Biochemist: The target is a BrnT family toxin from the Telluria group.

Target sequence: MTIYTWDEAKRKTNLRKHGLDFADAPEVLEDSRSYSTEDTRYHYSERRFLTVGFSQGKEVAVIYAEQQNGIRIISFRKASRIERRVLLGA

Starting nanobody sequence: EVQLVESGGGLVQPGGSLRLSCAASGFTFSNYWMSWVRQAPGKGLEWIGRIMLSGYTNYNPSLKSLVTISRDNSKNTLYLQMNSLRAEDTATYYCARHKVPPDEPAYWGQGTTVTVSS

Predicted structure:
């Protein structure tokens, strides 16, 4: 069983900013239609990963880090144009 | 198509060590969590452990001191290092790919047999 965690303050900020609740991100990560890759867009202090998939019929992206017993959710946003293209062309 | 091919099994003496390999093809290996499982003769499947994309590992507590899982993404290969082997470790060993990325293993190889006997 994978344990999902997040910073509660970031969850609230993310919900206000993007309209997406971290509590819904596990469903995106577990959906077989989703794709995952390492997020190398920035120099992070830890390895971060990007999963692009669907939430309530919309294309979304989940940014997360791995940890010893699971996944820490960092950000949850609408998918970019490029991300949607890869998802839908798959 | 998704293929997982285990190798490195064979006969080994008690107290010995063995490294199993799992060659992966038909998918982007680096994007998936991977697991090892085993099945002793006449027994059910026993989960050994998993490895995440970043290399974090989780093991069956009863096996933790005996096994190490690693991966080499440049070679699309998963490894299982086993040490201090005993007769009870005689089994067919399988590698398995998880679904995207968390949760249950979904695709299995054919297995490689390890026999521990003096």
């Amino acid at each position: 069983m994978t344990i999902y965690t997040w910073d509660e303050a970031k969850r609230k900020t993310n919900l206000r900013k993007h309209g997406l609740d971290f509590a819904d991100a596990p469903e995106v990560l577990e959906d077989s239609r989703s794709y995952s890759t390492e997020d190398t867009r920035y120099h992070y202090s830890e390895r971060r990963f990007l999963t692009v998939g669907f939430s309530q019929g919309k294309e979304v992206a989940v940014i997360y880090a791995e940890q010893q017993n699971g996944i820490r959710i960092i950000s949850f946003r609408k998918a970019s144009r490029i991300e949607r293209r890869v998802l839908l062309g798959a | 198509e998704v293929q997982l091919v285990e190798s490195g099994g064979g006969l080994v003496q008690p107290g010995g060590s063995l490294r199993l390999s799992c060659a992966a093809s038909g998918f982007t290996f680096s994007n998936y969590w991977m697991s090892w499982v085993r099945q002793a003769p006449g027994k059910g499947l026993e989960w050994i452990g998993r490895i995440m994309l970043s290399g974090y590992t989780n093991y069956n507590p009863s096996l933790k001191s005996l096994v190490t899982i690693s991966r080499d993404n440049s070679k699309n290969t998963l490894y299982l290092q086993m040490n201090s082997l005993r007769a009870e470790d005689t089994a067919t060993y399988y590698c398995a790919r998880h679904k995207v990325p968390p949760d249950e293993p979904a695709y299995w190889g054919q297995g490689t047999t390890v026999t521990v006997s003096s």

Structural biologist: Every structure and effect on binding described here comes from computation rather than experiment.

Biochemist: Numbering each chain sequentially, what does Y56->T do in the binder's CDR2?

Structural biologist: The tyrosine lies against target E66, Q67 and Q68. Threonine is expected to hurt, so the starting design remains the baseline. The variant has no reliable pose, but a short side chain probably cannot cover that stretch as the ring does.

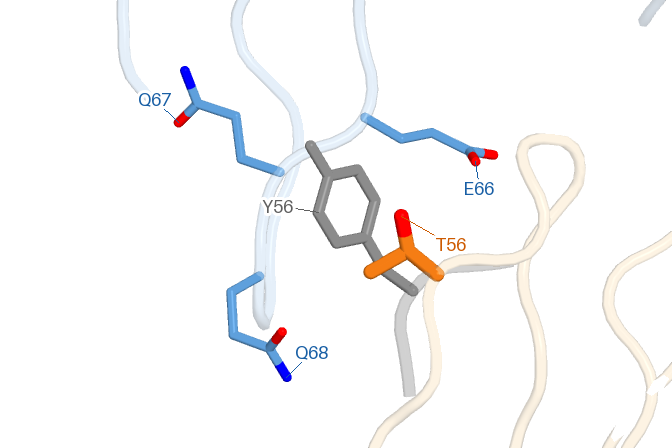
Binder Y56->T beside target E66, Q67 and Q68, with the old side chain gray, the new one orange and target residues blue. Each close-up shows one of several predicted models, with close polar atoms joined by dashes; only those that persist from model to model count as bonds in the text.

Biochemist: What about S54->A in the same loop?

Structural biologist: Serine contacts target F49 and E66, hydrogen bonding to E66 through both backbone and hydroxyl. Predicted binding is improved, and alanine joins the baseline. The packing and backbone bond survive, suggesting that the hydroxyl is dispensable and a methyl suits the neighboring aromatic ring. Elsewhere, binder N58 gains a hydrogen bond to target N69, while binder W33 loses contact with target T2.

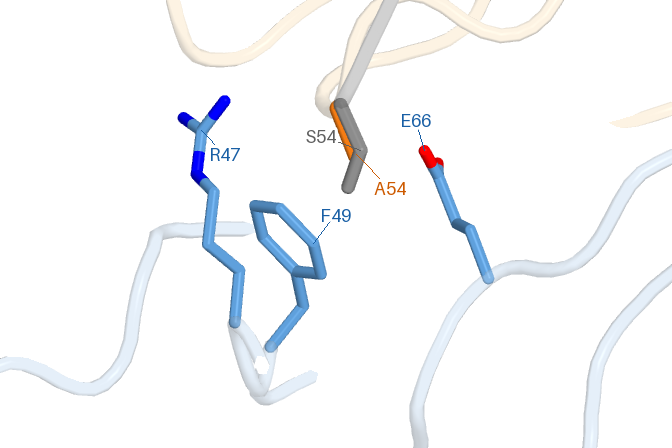
Binder S54->A with target R47, F49 and E66.

Biochemist: And its neighbor, L53->G?

Structural biologist: Leucine rests against target F49 and E66, with its backbone bonded to E66. The predicted loss is large, and leucine stays. No dependable pose emerges; glycine presumably removes hydrophobic packing and loosens the loop.

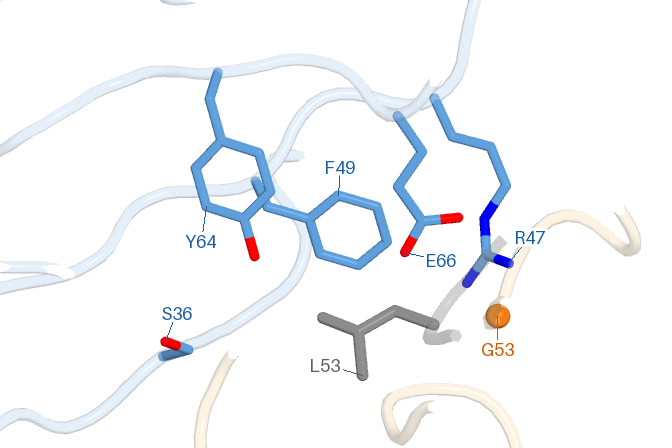
Binder L53->G with target residues including F49, Y64 and E66.

Biochemist: How does binder Y56->S fare?

Structural biologist: It replaces the ring lying along target E66, Q67 and Q68, and predicted binding is greatly reduced. The variant cannot be placed with confidence. Serine and threonine both offer a hydroxyl, so tyrosine's value probably lies in its broad aromatic surface.

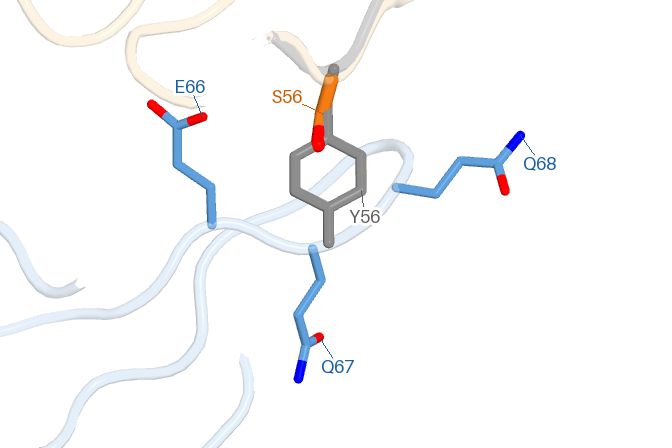
Binder Y56->S with target E66, Q67 and Q68.

Biochemist: What happens with P102->N in CDR3?

Structural biologist: In this baseline, the proline has no consistent target contact. Predicted binding is essentially unchanged, so the substitution is not kept. Asparagine only grazes target E30, apparently too little to matter.

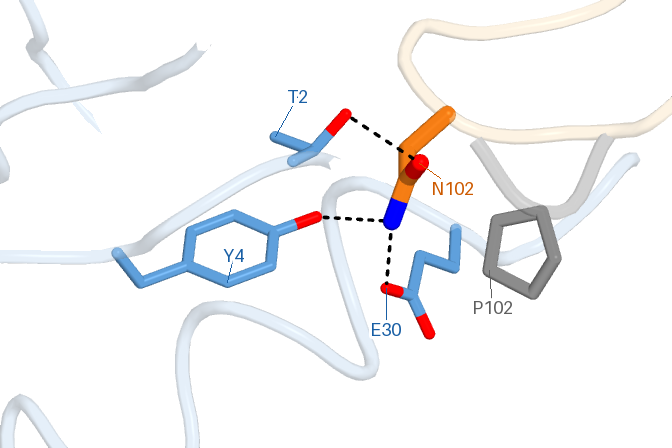
Binder P102->N near target T2, Y4 and E30, with the old binder laid onto the new pose.

Biochemist: And P101->A, just before it?

Structural biologist: That proline touches target T2. Alanine brings a predicted gain and is carried forward. It sits against target L29 and E30, and binder V100 now meets target Y64, although binder N58 loses its bond to target N69. Removing proline's backbone constraint may let CDR3 settle more favorably.

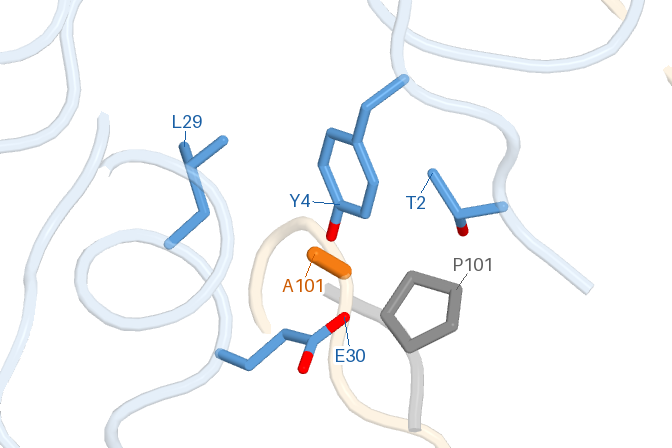
Binder P101->A with target T2, Y4, L29 and E30.

Biochemist: What does A106->D do, further along CDR3?

Structural biologist: The alanine makes no lasting contact with the target. The substitution is expected to help and enters the baseline. Aspartate makes no lasting contact either, so the contacts do not explain the result.

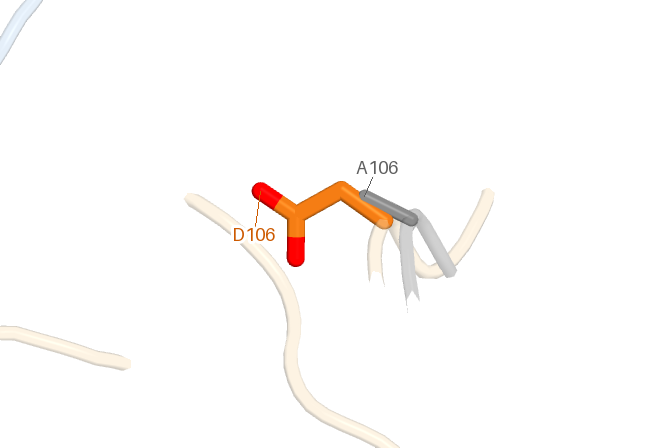
Binder A106->D, with no target residue close enough to draw.

Biochemist: Suppose N31->T in CDR1 comes together with P102->R in CDR3?

Structural biologist: The asparagine lies against target S36 and T37 and hydrogen bonds to the S36 backbone; the proline by now touches target E30. The pair improves predicted binding, and both are kept. Threonine retains the packing without the bond. Arginine contacts target E30 and S32 and bonds to the E30 backbone, while binder A101 parts from E30. Arginine's reach and positive charge may suit this acidic stretch, but neither substitution can be credited alone.

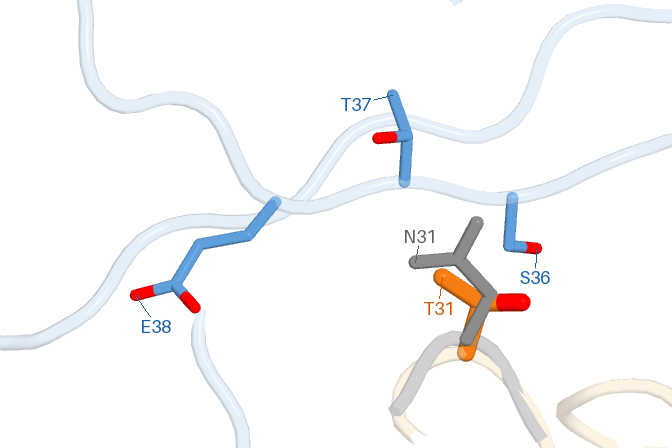
Binder N31->T with target S36, T37 and E38.

Biochemist: How about M52->K in CDR2 with V100->S in CDR3?

Structural biologist: Methionine leans on target E66, and valine on target S36 and Y64. Together the substitutions give a large predicted loss and are dropped. There is no trustworthy pose to inspect. Both replace nonpolar packing groups with polar ones, and either or both could be responsible.

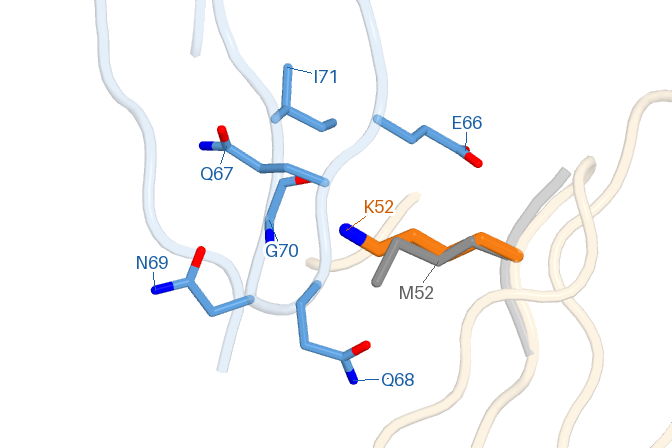
Binder M52->K near target E66 through I71, with the variant laid onto the earlier design's pose.

Biochemist: What comes of G55->L in CDR2?

Structural biologist: Glycine only brushes target E66. Predicted binding stays about the same, and the baseline keeps glycine. Leucine skims target R47 and E66, and the backbone of binder L53 adds a hydrogen bond to R47. The extra bulk seems to find little to pack against.

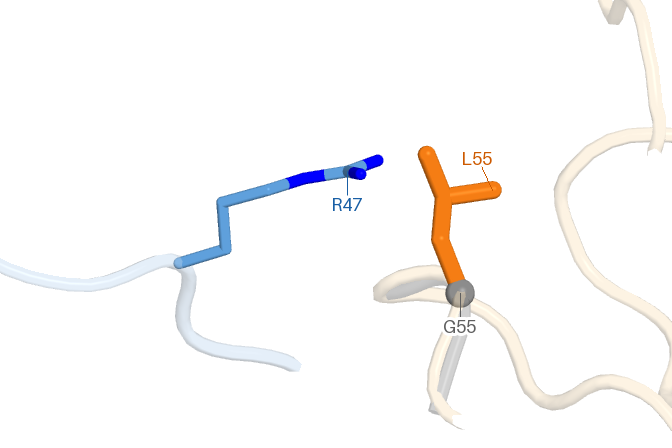
Binder G55->L with target R47.

Biochemist: And binder A54->G?

Structural biologist: Alanine nestles against target F49 and E66, with a backbone bond to E66. Glycine reduces predicted binding, so alanine remains. The bond persists, but the packing disappears, as does the contact of binder V100 with target Y64. Of the three residues compared here, alanine seems to fit best by supplying a small, nonpolar surface.

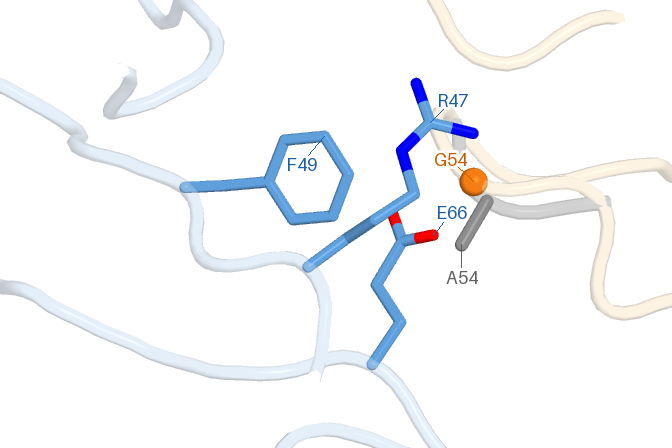
Binder A54->G with target R47, F49 and E66.

Biochemist: What is the effect of binder L53->K?

Structural biologist: Leucine is in contact with target F49 and E66, and lysine is expected to hurt badly. It is not kept, even though it preserves those contacts and adds a salt bridge to target E66, a hydrogen bond to Y64 and a backbone bond to R47. Partly burying a charge may cost more than these repay. Binder N58 also loses its bond to target Q68, and binder V100 and A101 lose contact with target S36 and L29, respectively.

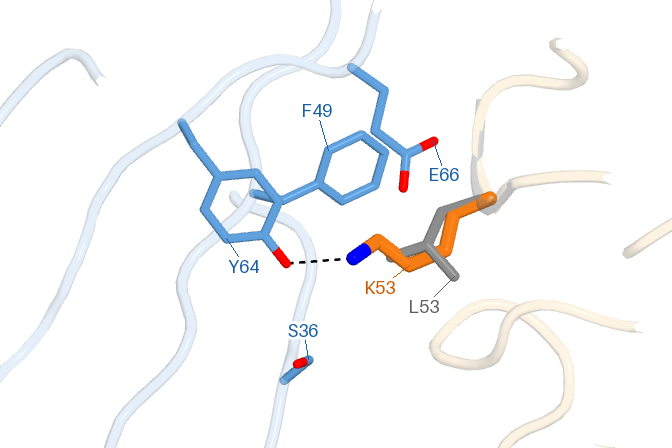
Binder L53->K with target S36, F49, Y64 and E66.

Biochemist: What if binder L53->I is paired with K99->H in CDR3?

Structural biologist: Leucine covers target F49 and E66, while lysine touches target S32 and bonds to the S32 and S34 backbones. Predicted binding is sharply reduced, and neither is adopted. Isoleucine keeps F49 and the backbone bond but no longer packs against E66. Histidine bonds only to S34, and binder R102 also loses contact with target S32. Isoleucine's different branching or histidine's shorter reach could be the cause; this variant cannot separate them.

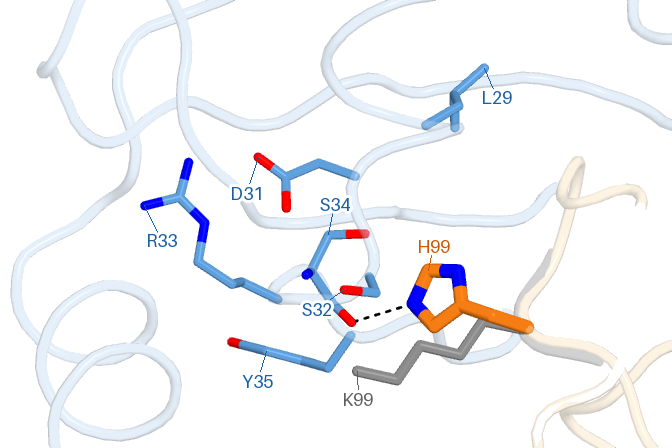
Binder K99->H with target residues including S32, R33 and S34.

Biochemist: And binder L53->H on its own?

Structural biologist: Replacing the leucine against target F49 and E66 again gives a large predicted loss, leaving the baseline as it is. Histidine touches both and adds a side-chain hydrogen bond to E66, but binder N58 loses its bond to target Q68 and binder K99 its packing with target S32. The site appears to prefer leucine's shape and hydrophobicity to extra polar bonds.

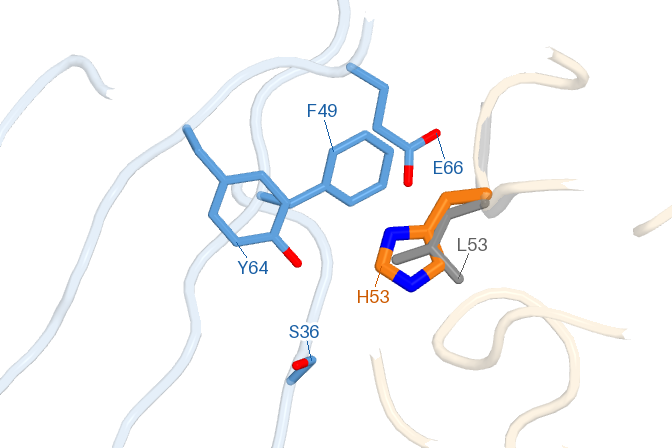
Binder L53->H with target S36, F49, Y64 and E66.

Biochemist: How does binder M52->A compare?

Structural biologist: Methionine lies against target E66. Alanine is expected to hurt and is set aside. It scarcely reaches E66, binder N58 loses its bond to target Q68, and binder V100 leaves target S36. The longer side chain may help seat the surrounding interface.

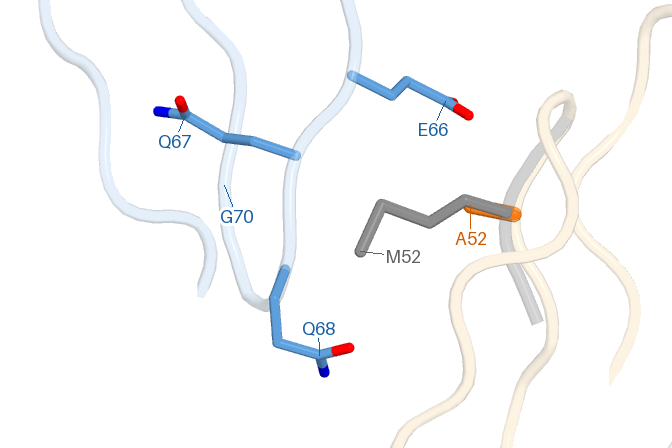
Binder M52->A with target E66, Q67, Q68 and G70.

Biochemist: What about W33->F in CDR1?

Structural biologist: Tryptophan hydrogen bonds to target E66 and rests on target I71. The result is a predicted loss, so tryptophan stays. Phenylalanine makes only glancing contact with either, probably because it is smaller and lacks the indole NH donor.

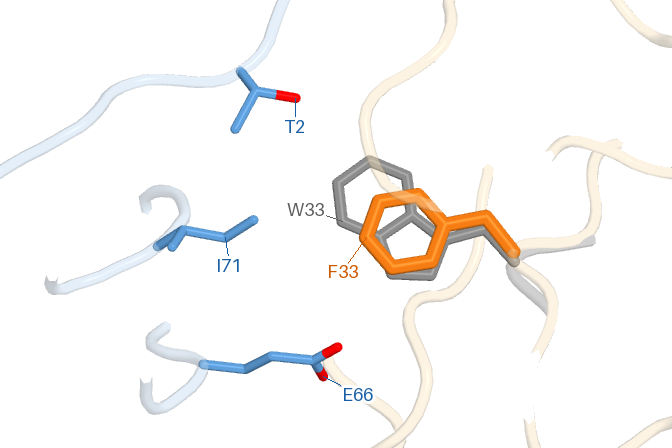
Binder W33->F with target T2, E66 and I71.

Biochemist: Which design ranks best overall?

Structural biologist: The one carrying N31->T, S54->A, P101->A, P102->R and A106->D. Its predicted binding is greatly improved over the start, and its interface is modelled with confidence.

Its sequence: EVQLVESGGGLVQPGGSLRLSCAASGFTFSTYWMSWVRQAPGKGLEWIGRIMLAGYTNYNPSLKSLVTISRDNSKNTLYLQMNSLRAEDTATYYCARHKVARDEPDYWGQGTTVTVSS

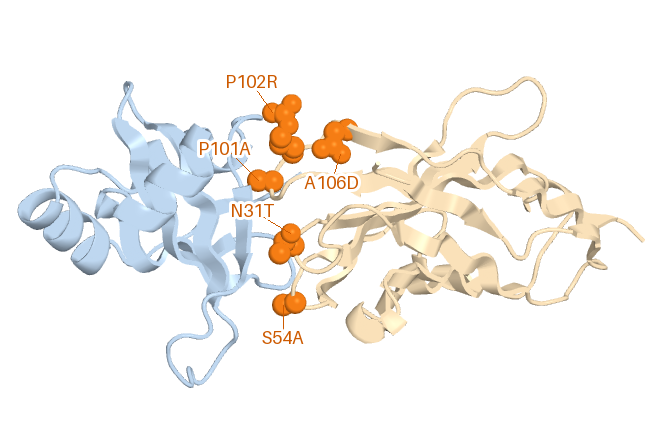
The whole final complex, with the target pale blue, the binder pale orange and side chains that differ from the start as orange spheres.

Biochemist: So what does this target want from a binder?

Structural biologist: The predictions favor close packing around target F49 and E66: a long nonpolar methionine at binder position 52, leucine at 53 and a small alanine at 54. Target E66 takes hydrogen bonds from that loop's backbone and from binder W33. Binder Y56 lays an aromatic ring along target E66 to Q68, and binder T57 and N58 bond to Q68.

In CDR3, the favored design uses long, basic K99 and R102 to reach the target backbone at E30, S32 and S34, with small nonpolar V100 and A101 between them. The evidence for binder T31, K99, V100 and R102 comes only from paired substitutions, and the preference for D106 is unexplained.

The predictions argue against shrinking binder W33, M52, L53, A54 or Y56, and against putting a charged or polar side chain at position 53, even one that adds bonds to target E66.